The target is a SnoaL-like domain-containing protein from Cytophagales.

Target sequence: MTTQEVATQWAEYCRTGQMDKAQQELYSKDCVSLEMEGAQGFPQRVEGIEGIAEKGRQWEGMVEEFHGVEIEGPIVAGNHFTATMKMDITMKGQPRGIDEEIALYRVENGKIVSEQFFYAV

Starting nanobody, numbered sequentially along the chain: QVQLVESGGGLVQAGGSLRLSCTASGYTKGLFVMAWYRQAPGKERELVAAISNLQDTAYADSVKGRFTISRDNTKNTVSLQMDSLKPEDTAVYYCNAGKSMFSSSPEYNFWGQGTQVTVSS

Here is the predicted structure of the unmutated complex.
């Protein structure tokens, strides 16, 4: 798969609630997940698809209600792609709000080898 | 806490059509995605089509151009129009609804009991 094909398939899975399928099909087993320095609630670096899946389950457990997601992009450059994600979400114990982030992905040999997220802290 | 009831399965000759329907009831607040999966004997369950609360859709390659998923958010009903049916479409079709960006967590994903579709030559 080309980087553009990976990005297109990733966006389809994200928009239709299939992020675990994206991780199964599009991610390298050794993929690295990166959060911003100083972010709370999750490790700055997680290595491997099993750790990434566990992070997703932990995030799910913090959600009261997920109202939807809007994805802009993806925008592809070389072996990277990026998108914005606007999640309309009610976290447990919090009011409903919009969580907005930039997601950046690196692709090698047709697989996502890193994911990195940027958001307001 | 979400119950899904499928209908519309049956026996049909190759080249024919069927329409599956599924209605969600119970605590239906926050249904992000509704989907149809299928499982043929001896095979893994596979996604057939998905539709989000924003009407974004995804289809398995094997059904593109033949199947159409649709969703009524006010009635929490998802339908699958299946045209140009082939014997390889024979399977139990399962309704799925999810309250998450992930499809695998049992706390946030709900399944119907399934409806048999049999396509004879």
């Amino acid at each position: 798969m080309t980087t553009q094909e990976v990005a297109t398939q990733w966006a389809e899975y994200c928009r239709t609630g299939q992020m675990d399928k994206a991780q199964q099909e599009l991610y390298s087993k050794d993929c690295v997940s990166l959060e911003m320095e100083g972010a709370q609630g999750f490790p700055q670096r997680v290595e491997g698809i099993e750790g990434i899946a566990e992070k997703g389950r932990q995030w799910e457990g913090m959600v009261e209600e997920f109202h939807g997601v809007e994805i802009e992009g993806p925008i592809v450059a070389g072996n990277h792609f990026t998108a914005t994600m606007k999640m309309d979400i009610t976290m447990k114990g919090q009011p409903r709000g919009i969580d907005e982030e930039i997601a950046l992905y690196r692709v090698e040999n047709g697989k996502i080898v890193s994911e990195q997220f940027f958001y307001a802290v | 806490q979400v119950q899904l009831v499928e209908s519309g399965g049956g026996l049909v000759q190759a080249g024919g059509s069927l329409r599956l329907s599924c209605t969600a009831s119970g605590y239906t607040k926050g249904l992000f995605v509704m989907a149809w999966y299928r499982q043929a004997p001896g095979k893994e369950r596979e996604l057939v089509a998905a539709i989000s609360n924003l009407q974004d859709t995804a289809y398995a390659d094997s059904v593109k151009g033949r199947f159409t998923i649709s969703r009524d958010n006010t009635k929490n009903t998802v339908s699958l129009q299946m045209d140009s049916l082939k014997p390889e479409d024979t399977a139990v079709y399962y309704c799925n609804a999810g309250k998450s960006m992930f499809s695998s967590s049992p706390e946030y994903n709900f399944w119907g009991q399934g409806t048999q579709v049999t396509v004879s030559s």

Nothing here is measured: every structure and every effect on binding is a model's prediction.

## Trial 1

Following F32E+F102D+S105P, how does the binder compare with the starting design?

Result: It is predicted to bind far worse, and no reliable complex emerges. In the starting binder, F32 of CDR1 rests on target G17, F66, G68 and V69. F102 of CDR3 lies against target M19, D20, G56, W59 and E60, while S105 only grazes E60. Trading aromatic rings for acids probably removes packing and brings negative charge to an already acidic region, though no single substitution can be blamed.

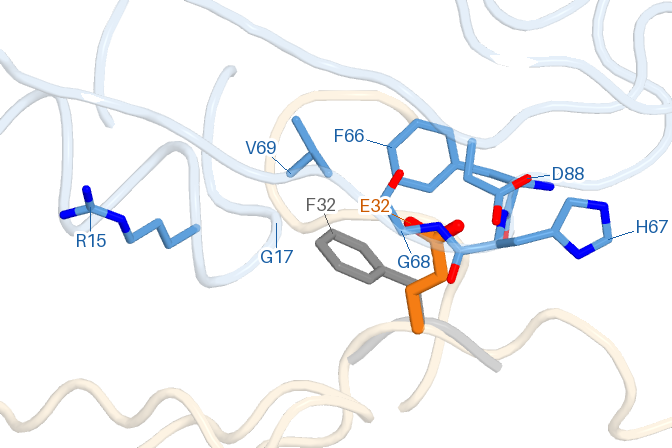
F32E near target G17, F66 and V69, laid onto the earlier pose, with the old side chain gray, the new one orange and target residues blue. Here and below, any dashes link polar atoms that lie close in one sampled model; the text counts only contacts that most of the models share.

## Trial 2

True or false: would K29V, in CDR1, cost the binder some of its binding?

Result: True, the predicted loss is large. Binder K29 lies against E65 on a target strand, and with valine the model cannot settle on a placement. A long, positive side chain plausibly suits that glutamate better than a short, nonpolar one.

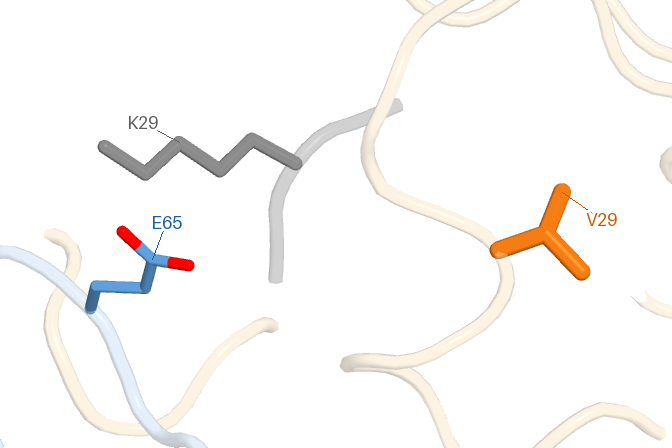
K29V beside target E65, laid onto the earlier pose.

## Trial 3

Does the S52R+S104L variant bind less well than the best design so far, still the starting one?

Result: Yes, far less well by prediction, with no dependable pose. Binder S52, in CDR2, just brushes target R15, so arginine could bring like charges together. Binder S104, in CDR3, hydrogen-bonds to target D20 through both backbone and side chain, and leucine has no hydroxyl to offer. Either could matter.

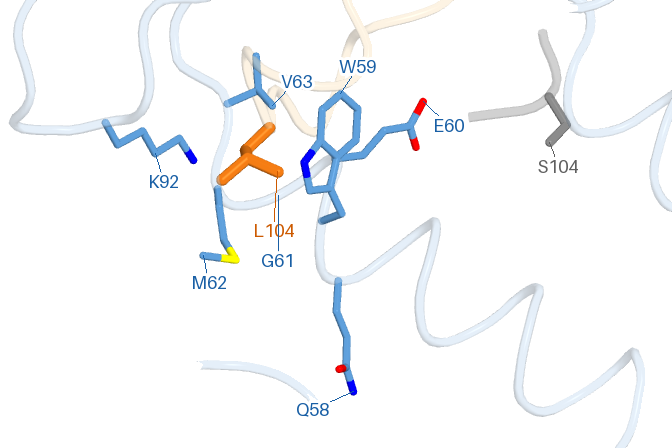
S104L with target W59, E60 and V63, laid onto the earlier pose.

## Trial 4

In terms of binding, is A58M, in CDR2, an improvement or a regression?

Result: A predicted improvement, and it is carried forward. The binder's alanine touches E12 and T16 on a target helix, whereas methionine contacts Y13 and T16. Its longer, flexible side chain reaches an aromatic ring, and this nonpolar packing may explain the gain.

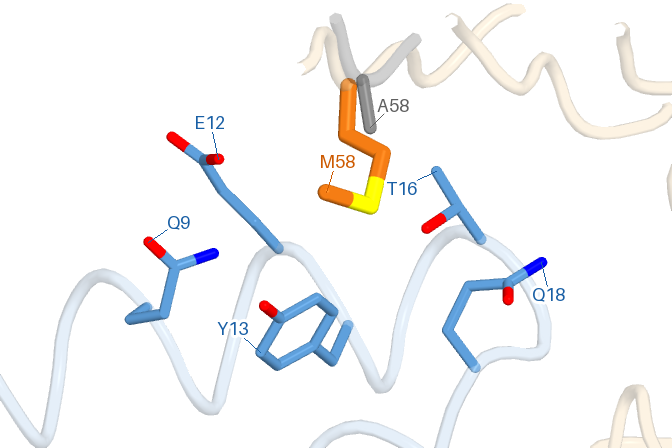
A58M against target E12, Y13 and T16.

## Trial 5

Following K29Y+G30L+K99F, how does the binder compare with the best design so far?

Result: Its computed binding is far worse, and its placement is uncertain. In the A58M design, binder K29 forms a salt bridge with target E65, and the backbone of G30 hydrogen-bonds to the same residue. K99, in CDR3, only skims target F66. Tyrosine cannot make the salt bridge and leucine may distort the loop at G30, but their effects cannot be separated from that of K99F.

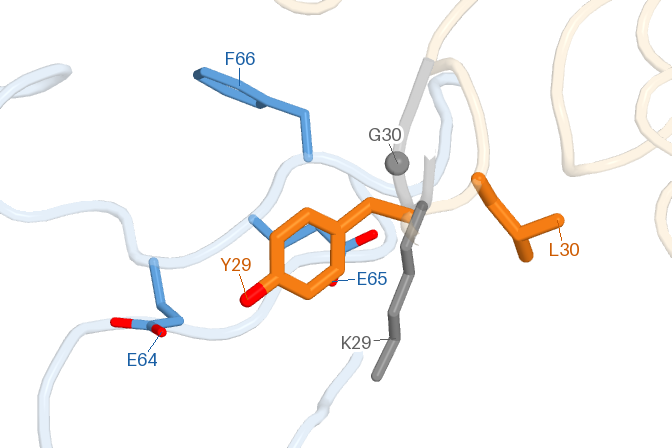
G30L and K29Y near target E64, E65 and F66.

## Trial 6

True or false: would S104D weaken binding?

Result: True, binding is predicted to fall. The binder's serine hydrogen-bonds to target D20, but the variant docks differently, with the aspartate against target Q40. Repulsion between the new carboxylate and D20 is a likely reason for the move.

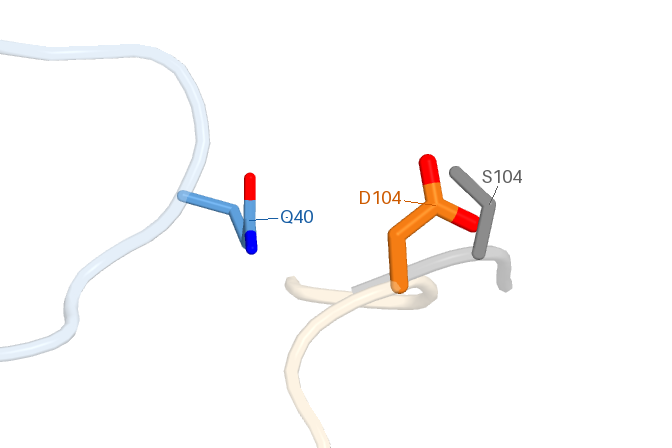
S104D near target Q40, with the old binder laid onto the new pose.

## Trial 7

Does the L54H+S104N variant bind less well than the best design so far?

Result: No, it is predicted to bind better, and both substitutions join A58M. In CDR2, binder L54 grazes target V69 and E70, and histidine is similarly light on H67, G68 and V69. N104 gives up the serine's hydrogen bonds but stays against target D20, where a neutral amide avoids aspartate's repulsion.

Elsewhere, binder S103 and framework Y37 gain hydrogen bonds to target K21, and M101 gains contact with V69. The benefit may come from this wider adjustment, and neither substitution can take the credit alone.

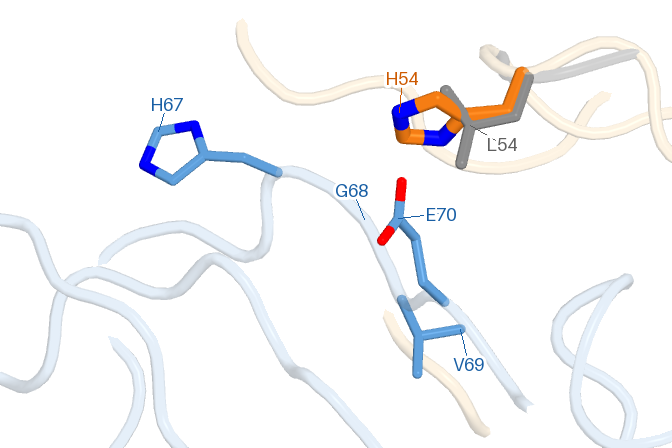
L54H beside target H67, G68, V69 and E70.

## Trial 8

Is S103G, in CDR3, an improvement or a regression over the best design so far?

Result: A regression in predicted binding. Binder S103 hydrogen-bonds to target Q18, D20 and K21, while glycine only brushes D20 and E60. Its neighbors suffer too: M101 loses its backbone bond to target Q18, and F102 and N104 come away from D20. The serine appears to hold this stretch of loop in place.

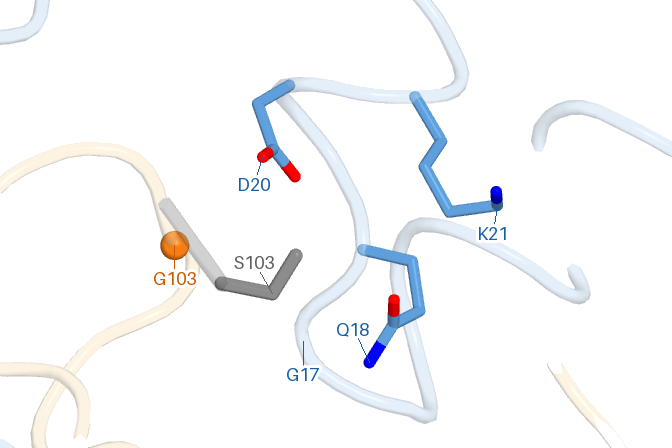
S103G near target G17, Q18, D20 and K21.

## Trial 9

Following F102V, how does the binder compare with the best design so far?

Result: It is expected to bind far worse, with no trustworthy pose. Binder F102 spans two helical parts of the target, M19 and D20 on one side and G56, W59 and E60 on the other. Valine is also hydrophobic, but probably too short to bridge them. Tested alone, it suggests that this site needs the ring's size and shape.

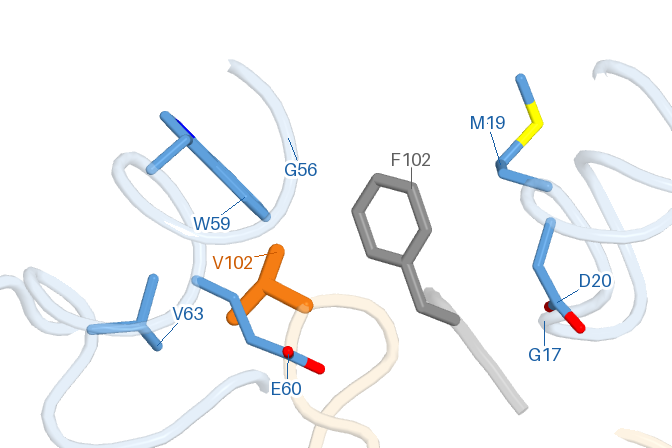
F102V among target M19, D20, G56, W59 and E60, laid onto the earlier pose.

## Trial 10

True or false: would G98N+M101L+S105N, all in CDR3, cost the binder some of its binding?

Result: False, it gains predicted binding, and all three are kept. Binder G98 has no steady contact, whereas asparagine hydrogen-bonds to the backbone of target G17. L101 keeps the methionine's backbone bonds to target Q18 and M19 and its packing on M19 and F66, while exchanging V69 and M87 for W59. N105 keeps the serine's hydrogen bond to target E60 and also lies against it.

Binder S103 adds a backbone bond to target G17, although L47 leaves Q18 and K21, and M58 leaves T16. A better anchored CDR3 may outweigh those losses, but the credit belongs to the set.

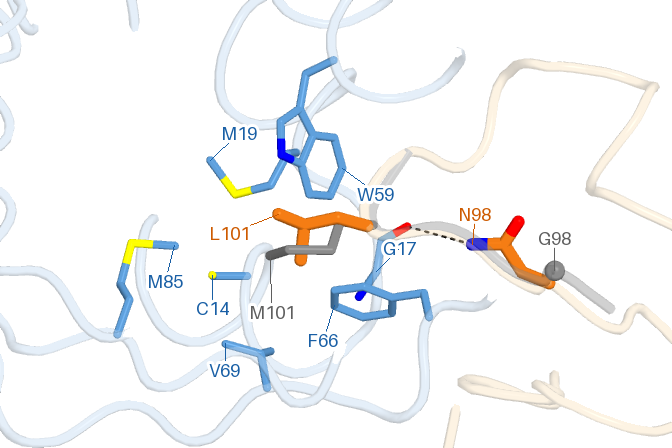
M101L and G98N near target G17, M19, W59 and F66.

## Trial 11

Does the L101I+F102I+N104Q variant bind less well than the best design so far?

Result: Yes, far less well in the model, which finds no convincing complex. Isoleucine branches next to the backbone, which could disturb the bonds from binder position 101 to target Q18 and M19. At 102 it removes the ring against target W59, as valine does, and glutamine lengthens the side chain beside target D20. Losing the ring might be enough, though the others may contribute.

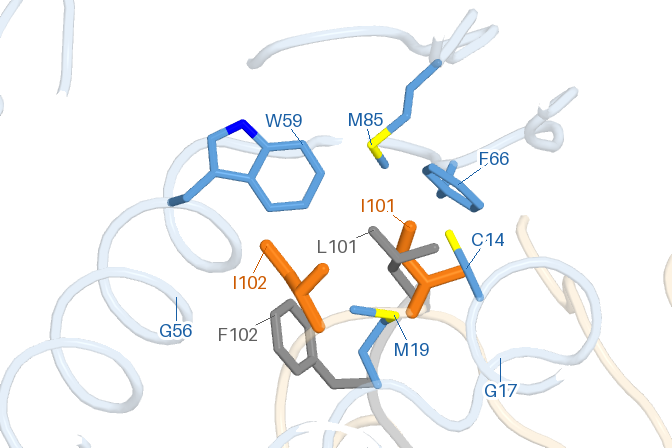
L101I and F102I near target M19, G56, W59 and F66.

## Trial 12

In terms of binding, is F32Q+F102W+Y108F an improvement or a regression?

Result: A large predicted regression, without a reliable pose. Glutamine replaces the binder ring that covers target G17, F66, G68 and V69. Tryptophan stays aromatic but may be too bulky between target M19 and W59. Y108F removes a hydroxyl from a CDR3 residue lying against target E60. The combination leaves the cause open.

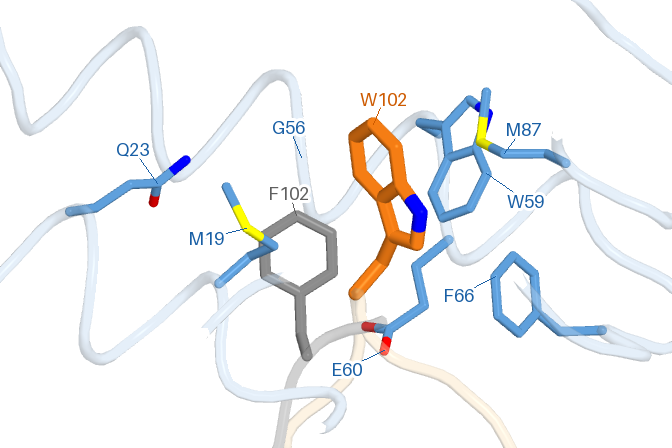
F102W among target M19, Q23, W59 and E60, laid onto the earlier pose.

## Trial 13

Following V33Y+N53L, how does the binder compare with the best design so far?

Result: Predicted binding is far worse, and the binder has no settled position. Its V33, in CDR1, sits on target T16, where tyrosine may not fit. Its N53, in CDR2, hydrogen-bonds to the backbone of target H67, which a leucine side chain cannot do. Crowding, the lost bond or both could be responsible.

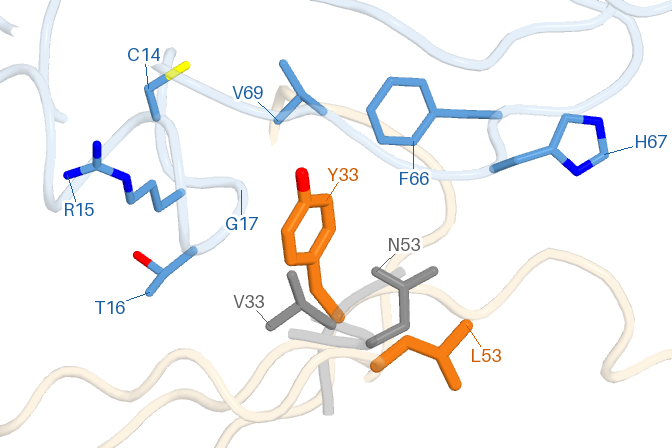
V33Y and N53L near target T16 and H67.

## Trial 14

True or false: would F32Y+M58S weaken binding?

Result: True, computed binding drops. Binder Y32 still covers target G17, F66 and G68, and it hydrogen-bonds to the backbone of C14 and R15, but loses V69. S58 gives up the methionine's contact with target Y13, touches T16, and hydrogen-bonds to E12 and Q18. Binder Y108 gains a bond to the backbone of target E60, while Y37 loses its bond to K21. New hydrogen bonds do not guarantee a gain, perhaps because polar groups must first shed water.

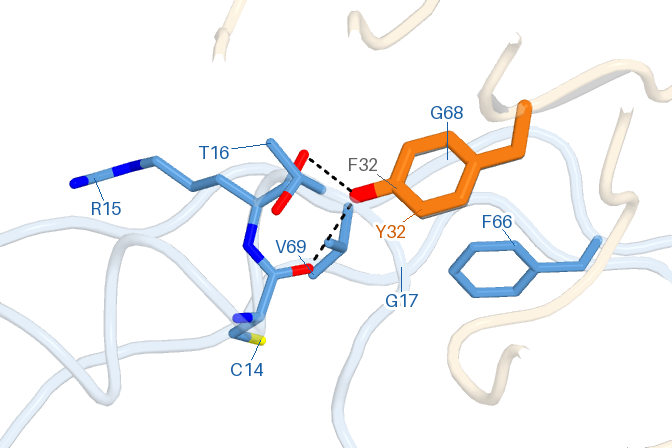
F32Y near target C14, R15, G17, F66 and V69.

## Trial 15

Does the S100Y variant, altered in CDR3, bind less well than the best design so far?

Result: Yes, it is predicted to bind far less well. The binder's serine hydrogen-bonds to target E60, whereas tyrosine presses against E60, V63 and F66, and the pose shifts. Hydrogen bonds vanish from binder G30 to target E65, from Y37 to K21 and from N98 to G17. The ring seems to make room for itself by displacing the binder.

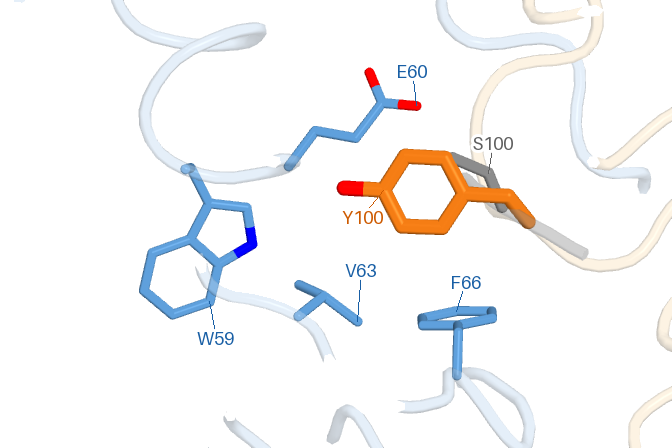
S100Y beside target W59, E60, V63 and F66.

## Trial 16

Is N105Q+Y108I an improvement or a regression over the best design so far?

Result: A large regression in modelled binding, with the placement left in doubt. Both binder residues lie against target E60, and N105 also hydrogen-bonds to it. Glutamine may carry the amide too far, and isoleucine lacks tyrosine's flat face. Neither is tested alone.

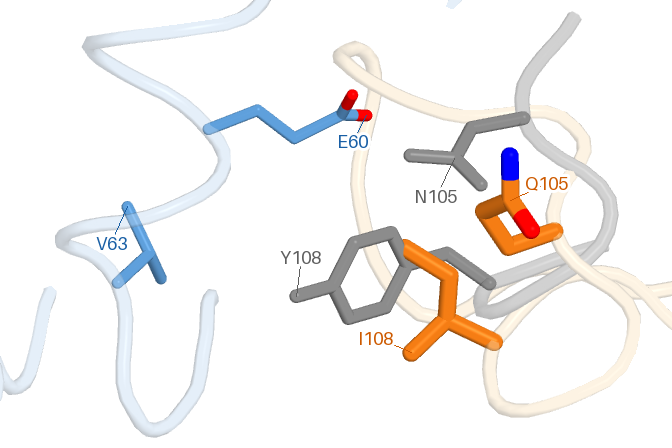
N105Q and Y108I near target E60 and V63, laid onto the earlier pose.

## Trial 17

Following F32V+V33D, how does the binder compare with the best design so far?

Result: It is predicted to bind far worse, and no credible pose is found. Valine at binder position 32 probably cannot cover the target surface from G17 to V69. Aspartate at 33 puts a charge where a nonpolar side chain meets target T16. Both could undermine the packing of CDR1.

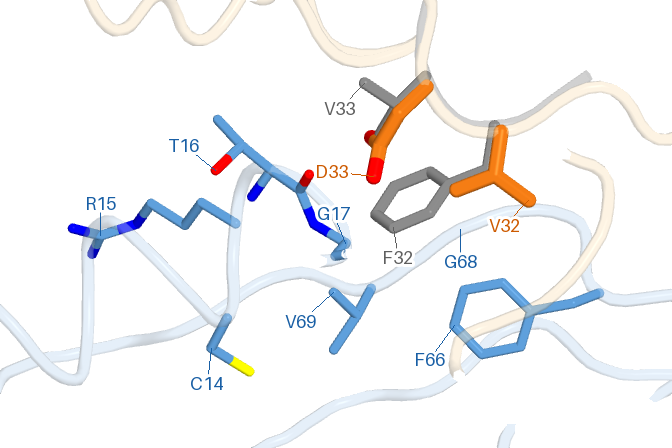
F32V and V33D near target T16, G17, F66 and V69, laid onto the earlier pose.

## Trial 18

True or false: would F32Y on its own cost the binder some of its binding?

Result: True, and the predicted loss is large. As in trial 14, the tyrosine hydrogen-bonds to the backbone of target C14 and R15 and loses V69, while binder Y108 gains a bond to the backbone of E60. Burying a hydroxyl here may cost more than it returns, though the contacts hardly explain so large a drop. They also leave unclear why the loss is smaller alongside M58S.

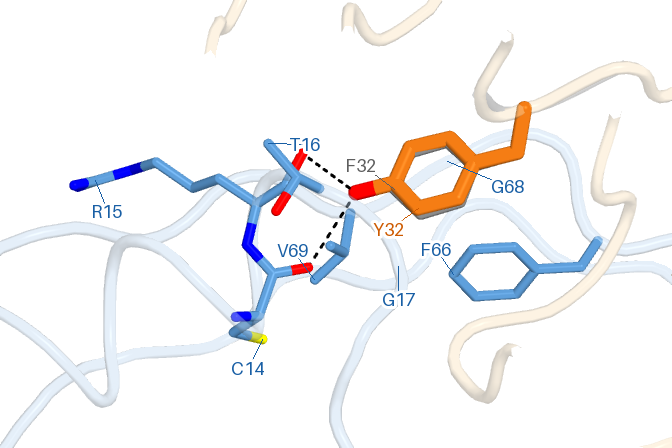
F32Y among target C14, R15, G17, F66, G68 and V69.

## What this target wants

The best design overall comes from trial 10. It carries L54H+A58M+G98N+M101L+S104N+S105N and is predicted to bind far better than the starting nanobody, with a confidently modelled interface.

Final sequence: QVQLVESGGGLVQAGGSLRLSCTASGYTKGLFVMAWYRQAPGKERELVAAISNHQDTMYADSVKGRFTISRDNTKNTVSLQMDSLKPEDTAVYYCNANKSLFSNNPEYNFWGQGTQVTVSS

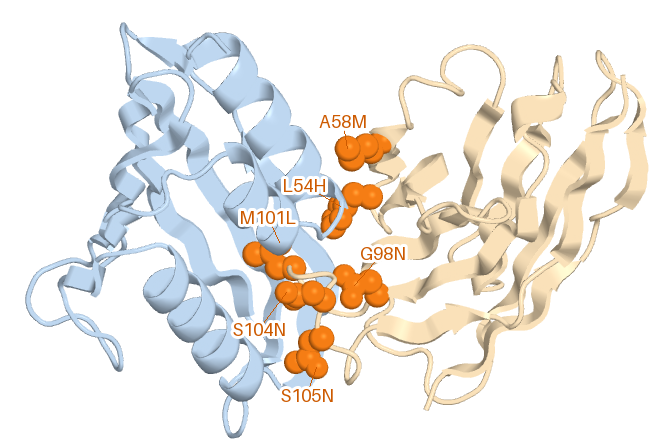
The whole final complex, with the target pale blue, the binder pale orange and the side chains that differ from the start as orange spheres.

The predictions favor phenylalanine at binder positions 32 and 102, the first over target G17, F66, G68 and V69, the second between M19 and W59. Beside it, position 101 suits leucine or methionine, packed on target M19 and F66 with its backbone bonded to Q18 and M19.

Around this core, they favor small, neutral, polar binder residues: serine at 100 for target E60 and serine at 103 for D20. Asparagines at 98, 104 and 105 meet target G17, D20 and E60, though each arrives with other substitutions, as does H54 beside E70. Methionine at 58 is favored over alanine against the helix bearing target Y13.

Binder K29 is worth keeping near target E65, although that contact is not evident in the final model. So are G30, V33, N53 and Y108, on evidence from combined substitutions only.

The predictions argue against an acid at 104 beside target D20, a bulky ring at 100, glycine at 103 and a shorter side chain at 102. At 32, even adding a hydroxyl is disfavored.